Reading the interface between a minibinder and a lipocalin-like protein

The binder covers a stretch of beta sheet on a lipocalin-like protein from Flavobacteriaceae. The strands expose hydrophobic and aromatic side chains among polar ones, and the surrounding loops are rich in aspartate and glutamate.

The target sequence is: MKILGLNFFLGLTMAMAIQSCDNDDDGKGQENDITGQWHLYQRFDGDGIDPVDNGKTLTFTEENNFIDSFLPDCQGTFSMDNDTITIDMPCKDEPIQYVFSFEEMNLILVELPSTCDEGCYDIYKKK

The starting minibinder, 78 residues long, is: QNNQQQEQQRRMGRLRPLRIMIRTIQRLAKQNNAQSMRLLRQIMQMLQRMYRRARDPEVRRQILRAMRMIERALRRMQ

Predicted complex (target, then binder):
Amino acid sequence: MKILGLNFFLGLTMAMAIQSCDNDDDGKGQENDITGQWHLYQRFDGDGIDPVDNGKTLTFTEENNFIDSFLPDCQGTFSMDNDTITIDMPCKDEPIQYVFSFEEMNLILVELPSTCDEGCYDIYKKK
Amino acid sequence: QNNQQQEQQRRMGRLRPLRIMIRTIQRLAKQNNAQSMRLLRQIMQMLQRMYRRARDPEVRRQILRAMRMIERALRRMQ
Repeated sequence: MKILGLNFFLGLTMAMAIQSCDNDDDGKGQENDITGQWHLYQRFDGDGIDPVDNGKTLTFTEENNFIDSFLPDCQGTFSMDNDTITIDMPCKDEPIQYVFSFEEMNLILVELPSTCDEGCYDIYKKK
Repeated sequence: QNNQQQEQQRRMGRLRPLRIMIRTIQRLAKQNNAQSMRLLRQIMQMLQRMYRRARDPEVRRQILRAMRMIERALRRMQ
């Protein structure tokens, strides 16, 4: 049984790592972490997955700032909820929304509303 | 490359976003707020467009599954 009343001093931080692998905080806190830089390198266009040459980089900061390398003068903010990302950019009239997934260390972004009728999506790798 | 291999790659590529959307629908359905309902309706519109273009039986079946999940969720959320 997890002891909820053990929210004190060293025990408080230690409770997150009671299992045999005590370093899970470092790994698991980063496992589905969007923070960092993501390079667009593949795109599914409805028929197949093709490489993207000179793809953009998306940056998500720990302060919830968002940077699109193709829009350097339009730094925005982001929020995440229920496998969706909402991005507010000052140069856009409406927020951008994605559903997303982490797959094999890649970030898959599917824009809402879709940019194509076949369900196109972008595949990013961590820089 | 034969037509069978190209069709398999196309099917797998179209099923991936459906898998992601189904998982998202399941999580949104557990909430009862205006934001979750708006997102579910946006996903429904995307699924409707995809269904009009889909020819593969398995892809069509998964789109219909996702659309039914949204319909049930929205009925519960009013």

The binder lays two helices across this surface. The first reaches the target's Phe44, Tyr121 and Val99, and the second its Val110, Leu112 and Asp117. All structures and changes in binding described here are computed, with no experiment to confirm them. Each mutant is made from, and compared with, the best design so far, called the incumbent.

Changing arginine 14 to lysine together with arginine 23 to leucine is predicted to impair binding severely. In the incumbent, Arg14 rests against target Phe44 and hydrogen-bonds to the backbone of target Gly46, while Arg23 hydrogen-bonds to target Ser101. The mutant cannot be placed reliably on the target, and the pairing leaves open which mutation is responsible.

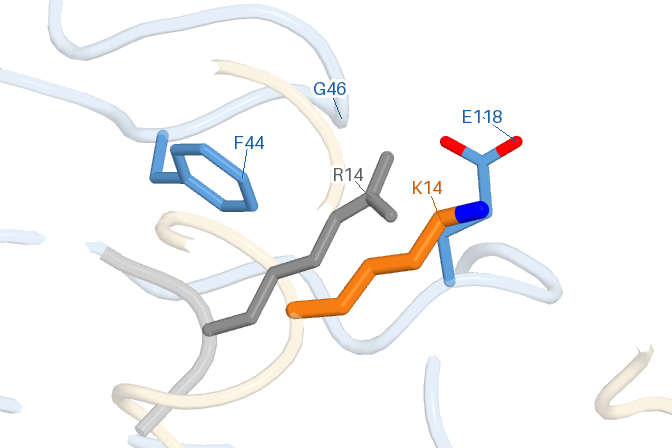
Arginine 14 to lysine, with the old side chain gray, the new one orange, and target Phe44, Gly46 and Glu118 blue. Here and below, any dashes link polar atoms that lie close in one sampled model; the text follows the consensus of the predictions, so the two can differ.

Arginine 14 to serine leaves predicted binding about the same, and the incumbent stays. Serine only grazes target Phe44 and Gly46, while binder Thr24 gains a hydrogen bond to target Asp83. The arginine appears dispensable, which casts suspicion on position 23 in the previous mutant, although serine is no direct test of lysine.

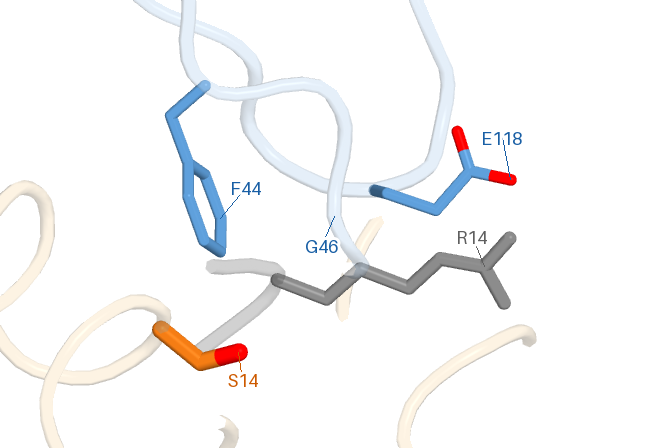
Arginine 14 to serine, beside target Phe44, Gly46 and Glu118.

Leucine 39 to serine is expected to hurt badly. The leucine, on the second helix, makes only glancing contact with target Thr84 and Gln97, yet the mutant has no dependable bound arrangement. Those contacts do not explain the loss; perhaps leucine helps hold the helices together in a way a small polar residue cannot.

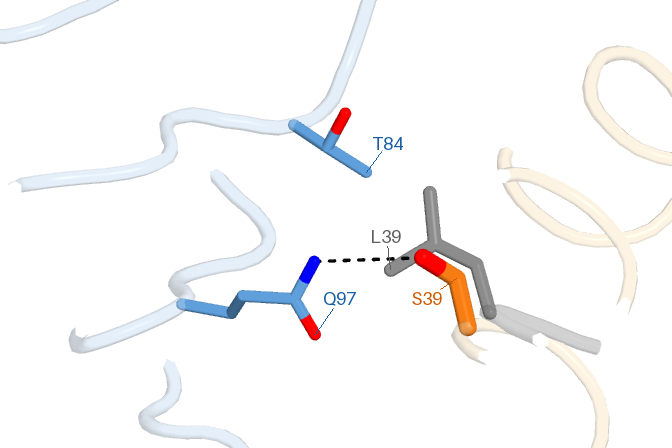
Leucine 39 to serine, near target Thr84 and Gln97.

With arginine 16 to tyrosine, the design is far inferior by the score. Binder Arg16 forms a salt bridge with target Glu103, and both lies against and hydrogen-bonds to target Tyr121. No trustworthy complex emerges for the mutant. Plausibly, a rigid, neutral ring cannot replace a flexible chain that delivers positive charge to the glutamate.

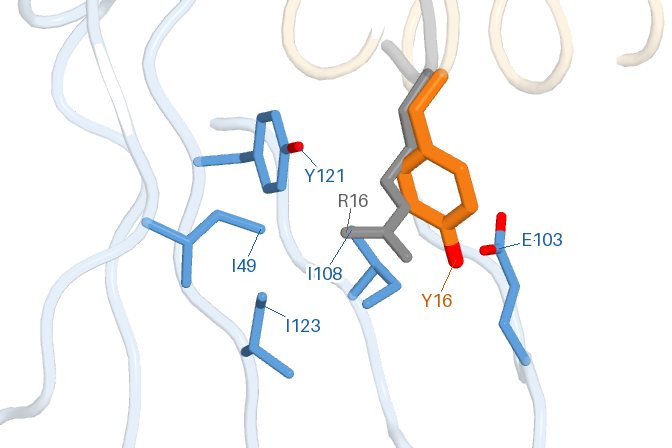
Arginine 16 to tyrosine, overlaid on the incumbent's pose, with target Glu103, Ile108 and Tyr121.

Arginine 53 to aspartate is expected neither to help nor to hurt, and is not kept. This binder loop residue gives up its salt bridges to target Asp117 and Glu118 and brings a negative charge near the latter, while binder Arg16 gains packing against target Glu103. Tolerance of a charge reversal suggests that these loop bridges contribute little, as is common where water competes for the charges.

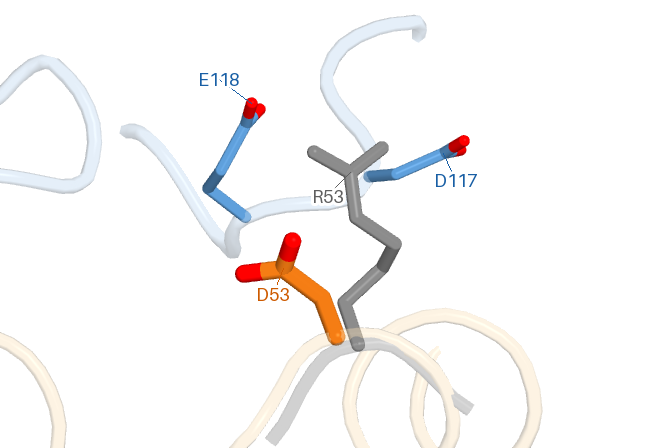
Arginine 53 to aspartate, opposite target Asp117 and Glu118.

Combining arginine 27 to methionine with isoleucine 43 to asparagine is expected to reduce affinity sharply. Binder Arg27 lies against target Asp83 in a salt bridge, and binder Ile43 meets target Leu112. The mutant, whose placement is uncertain, removes the charge from one site and makes the other polar. Either change could account for the result.

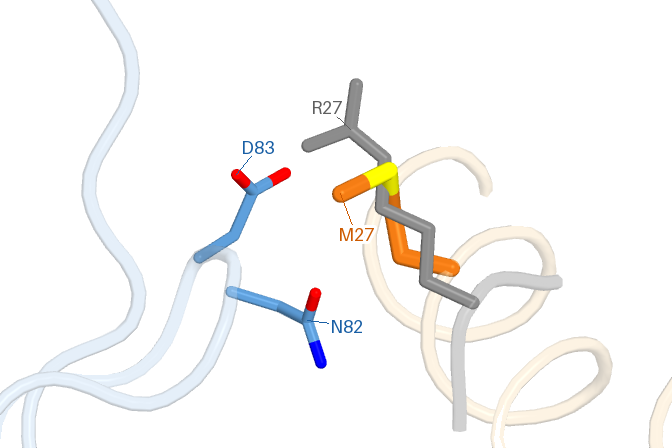
Arginine 27 to methionine, beside target Asn82 and Asp83.

The mutant carrying arginine 14 to leucine and leucine 39 to tyrosine is much inferior by the score. It has no reliable pose to compare with the old contacts, at target Phe44 and Gly46 for the arginine and faintly at Thr84 and Gln97 for the leucine. The serine mutants make position 39 the likelier cause, but neither mutation is tested alone.

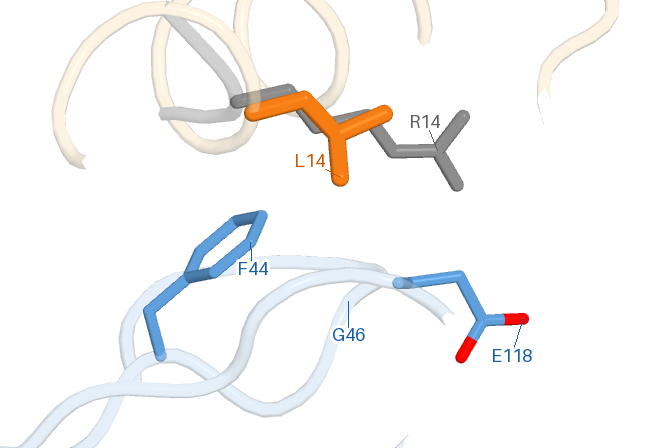
Arginine 14 to leucine, with target Phe44, Gly46 and Glu118.

Arginine 16 to leucine is predicted to impair binding. Leucine offers hydrophobic surface but cannot pair with target Glu103 or hydrogen-bond to target Tyr121 through its side chain, and the complex is again uncertain. Since aromatic and aliphatic replacements both lose ground, arginine's charged tip probably matters here.

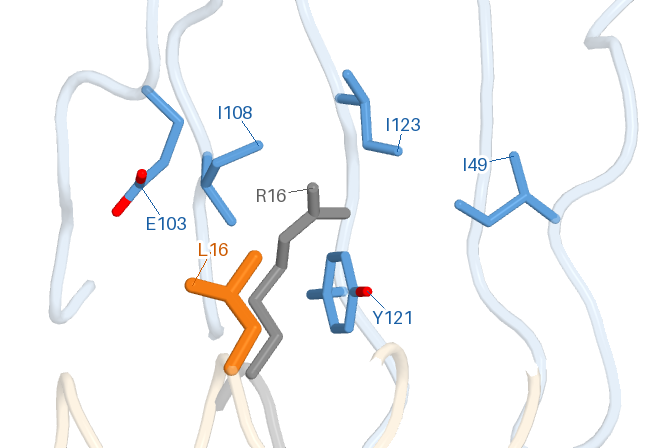
Arginine 16 to leucine, among target Glu103, Ile108 and Tyr121.

Together, leucine 28 to tryptophan and leucine 39 to glutamate are expected to hurt greatly. Binder Leu28 only brushes target Asn82, as Leu39 does target Thr84 and Gln97, and the mutant finds no convincing placement. The effects cannot be separated, though the result fits a structural role for Leu39.

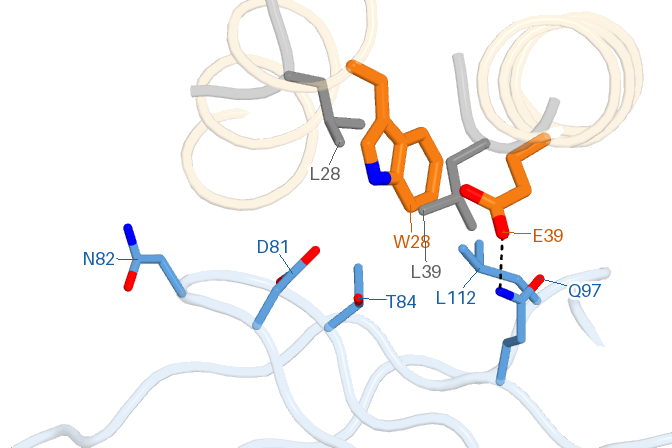
Leucine 28 to tryptophan and leucine 39 to glutamate, near target Asn82, Thr84 and Gln97.

Glutamine 31 to glutamate is predicted to improve binding, and this mutant becomes the incumbent. The glutamine, in the loop between the binder's helices, hydrogen-bonds to target Asn82. The glutamate sits near target Asp81, which by itself should be repulsive. The benefit may be indirect: binder Arg27 trades its packing against target Asp83 for a salt bridge with Asp81, and binder Thr24 gains a hydrogen bond to Asp83.

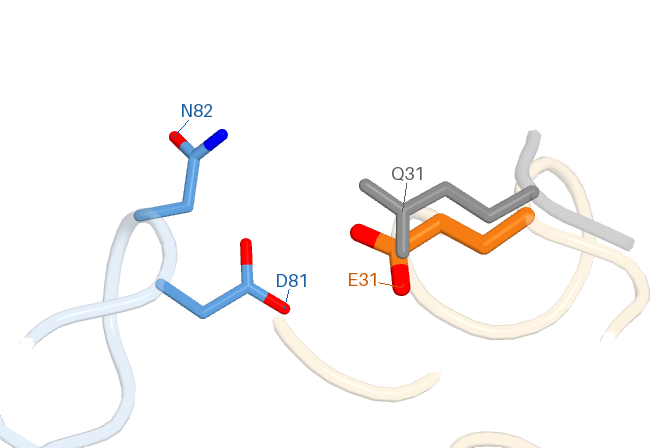
Glutamine 31 to glutamate, beside target Asp81 and Asn82.

Threonine 24 to asparagine is expected to reduce affinity greatly. In the incumbent, Thr24 fits against target Asp83 and Val99 and hydrogen-bonds to the aspartate. The mutant's own contacts cannot be read with confidence, but a longer polar side chain may be hard to accommodate so close to the valine.

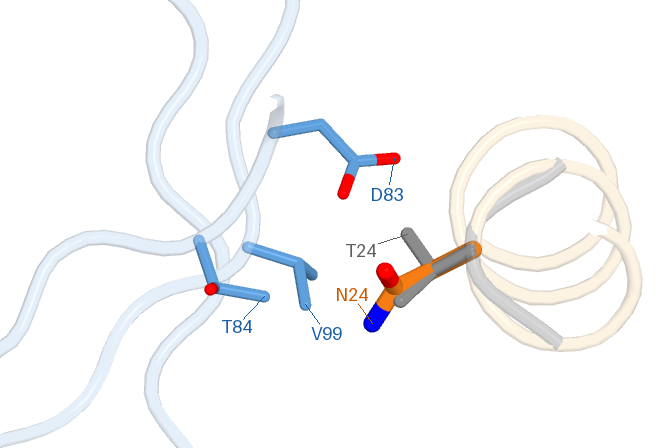
Threonine 24 to asparagine, overlaid on the incumbent's pose, with target Asp83, Thr84 and Val99.

Glycine 13 to alanine is far superior by the score and is carried forward. The backbone hydrogen bond to target Tyr121 remains, and the added methyl group settles against target Phe44 and Ile49. It probably fills a small hydrophobic gap, and alanine also favors a helix more than glycine does. The gain comes even though binder Arg10 loses its packing and salt bridge with target Asp47.

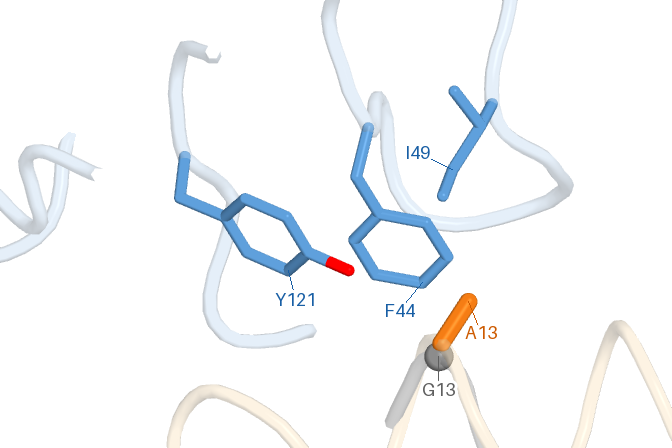
Glycine 13 to alanine, with target Phe44, Ile49 and Tyr121.

Pairing isoleucine 20 to phenylalanine with arginine 23 to tryptophan is predicted to impair binding heavily. Phenylalanine keeps the isoleucine's contacts with target Val99, Ser101 and Ile108 and adds Phe100 and Val110. Tryptophan, however, scarcely reaches target Asp83, whereas the incumbent's Arg23 forms a salt bridge there and hydrogen-bonds to target Ser101 and the Phe100 backbone. Binder Arg16 also loses its hydrogen bond to target Tyr121, and binder Arg49 its bridge to target Asp117. Lost polar pairing or aromatic crowding could be responsible.

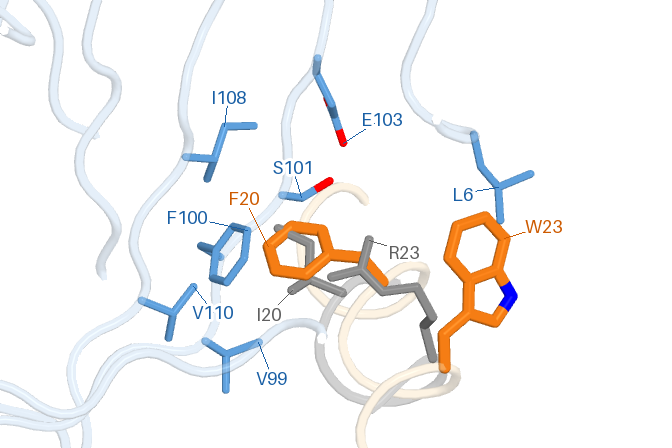
Isoleucine 20 to phenylalanine and arginine 23 to tryptophan, over target Val99, Phe100, Ser101 and Ile108.

Expected affinity is about unchanged by arginine 49 to lysine, so the incumbent stands. The arginine lies against target Asp117 in a salt bridge, while lysine hardly meets it, and binder Arg53 loses its own bridge to that aspartate. Charge pairing with this target loop again seems to count for little.

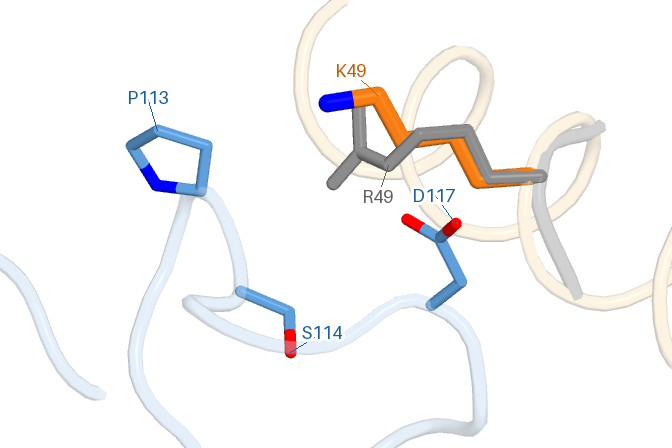
Arginine 49 to lysine, near target Pro113, Ser114 and Asp117.

Threonine 24 to alanine is expected to enhance affinity and joins the incumbent. Alanine retains contact with target Val99 but gives up target Asp83, hydrogen bond included. Binder Ile20, Arg27 and Leu28 gain packing against target Phe100, Asp83 and Asn82 respectively, although Arg27 loses its bridge to target Asp81. Read alongside the asparagine mutant, this suggests that small size matters more here than hydrogen bonding, perhaps by letting the helix sit closer.

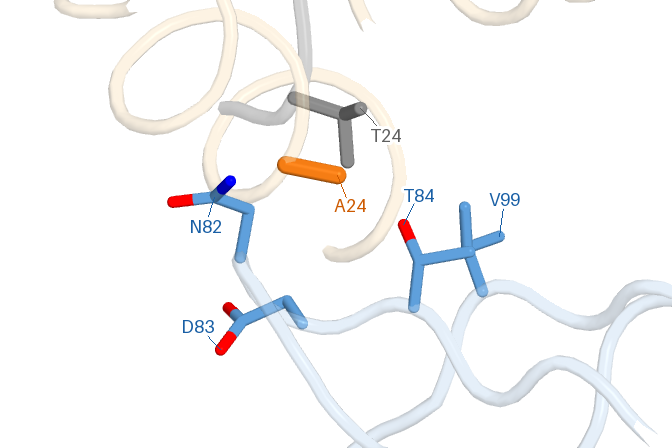
Threonine 24 to alanine, with target Asn82, Asp83 and Val99.

Methionine 46 to isoleucine makes the design far inferior by the score. The binder's methionine spans target Val110, Ser114 and Gly119, whereas isoleucine reaches only Ser114. New packing of binder Arg23 against target Asp83 and binder Arg53 against target Glu118 does not compensate. The site seems to need the reach of a long, unbranched chain.

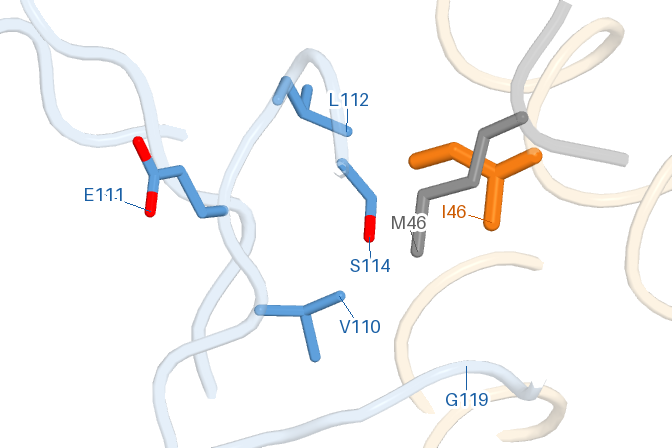
Methionine 46 to isoleucine, among target Val110, Ser114 and Gly119.

Proline 17 to leucine together with glutamine 35 to arginine is expected to help, and both are kept. Proline contacts target Tyr121, while leucine extends to Val110 and Gly119 as well and should suit a helix better. Where glutamine only skims target Thr86, arginine hydrogen-bonds to Thr84 and Thr86 and forms a salt bridge with target Asp81. Elsewhere, binder Arg10 returns to target Asp47 and binder Arg14 pairs with target Glu118, while binder Arg16 loses its hydrogen bond to target Tyr121 and binder Ile20 its packing against target Val99 and Phe100. Both mutations are chemically plausible contributors, so neither can take the credit alone.

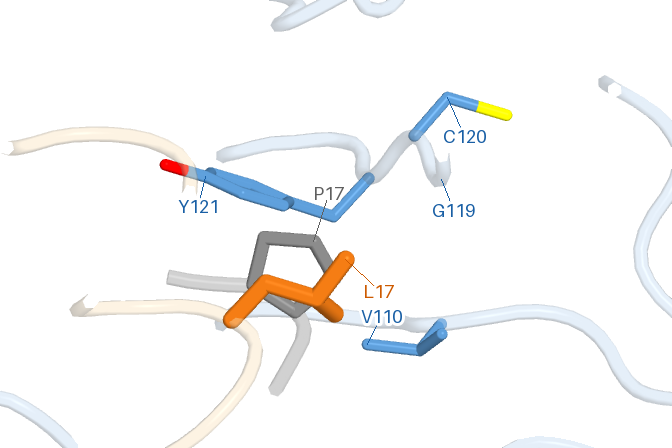
Proline 17 to leucine, with target Val110, Gly119 and Tyr121.

This mutant is the best design overall, far superior to the start by the score and with a confidently predicted interface. It carries glycine 13 to alanine, proline 17 to leucine, threonine 24 to alanine, glutamine 31 to glutamate and glutamine 35 to arginine.

Its sequence is: QNNQQQEQQRRMARLRLLRIMIRAIQRLAKENNARSMRLLRQIMQMLQRMYRRARDPEVRRQILRAMRMIERALRRMQ

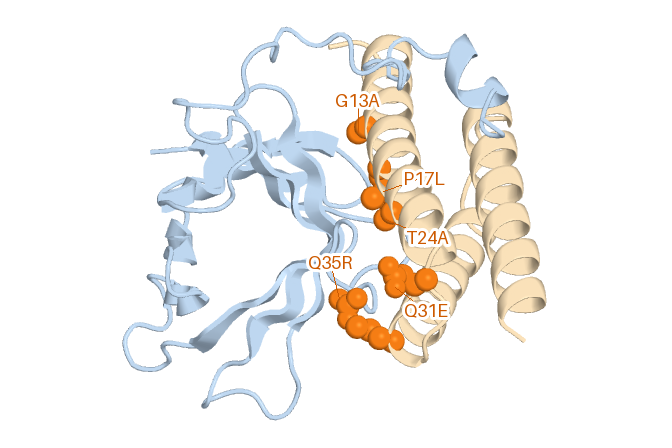
The final complex, with the target pale blue, the binder pale orange and the side chains that differ from the start as orange spheres.

Against this target, the predictions favor a closely fitted hydrophobic face with charged partners around it. On the binder's first helix, that means alanine at 13 against target Phe44 and Ile49, and alanine at 24 against target Val99, with Leu17, Ile20 and Met21 covering the sheet between them. On the second, they favor methionine at 46 and leucine at 39, despite the leucine's modest contact. Binder Arg16, facing target Glu103, is the best-supported positive charge, and glutamate is preferred to glutamine at 31, possibly through its neighbors. The evidence for binder Leu17, Ile20 and Ile43, and for arginines at 23, 27 and 35 near target Asp81 and Asp83, comes only from paired mutations, and Met21 is untested.

The predictions disfavor a neutral residue at binder position 16, asparagine at 24, a shorter branched chain at 46, replacement of leucine at 39, and large aromatics at 20 and 23 together. They leave more freedom at 14, 49 and 53, where serine, lysine and aspartate respectively shed attractive-looking contacts with little change in predicted binding.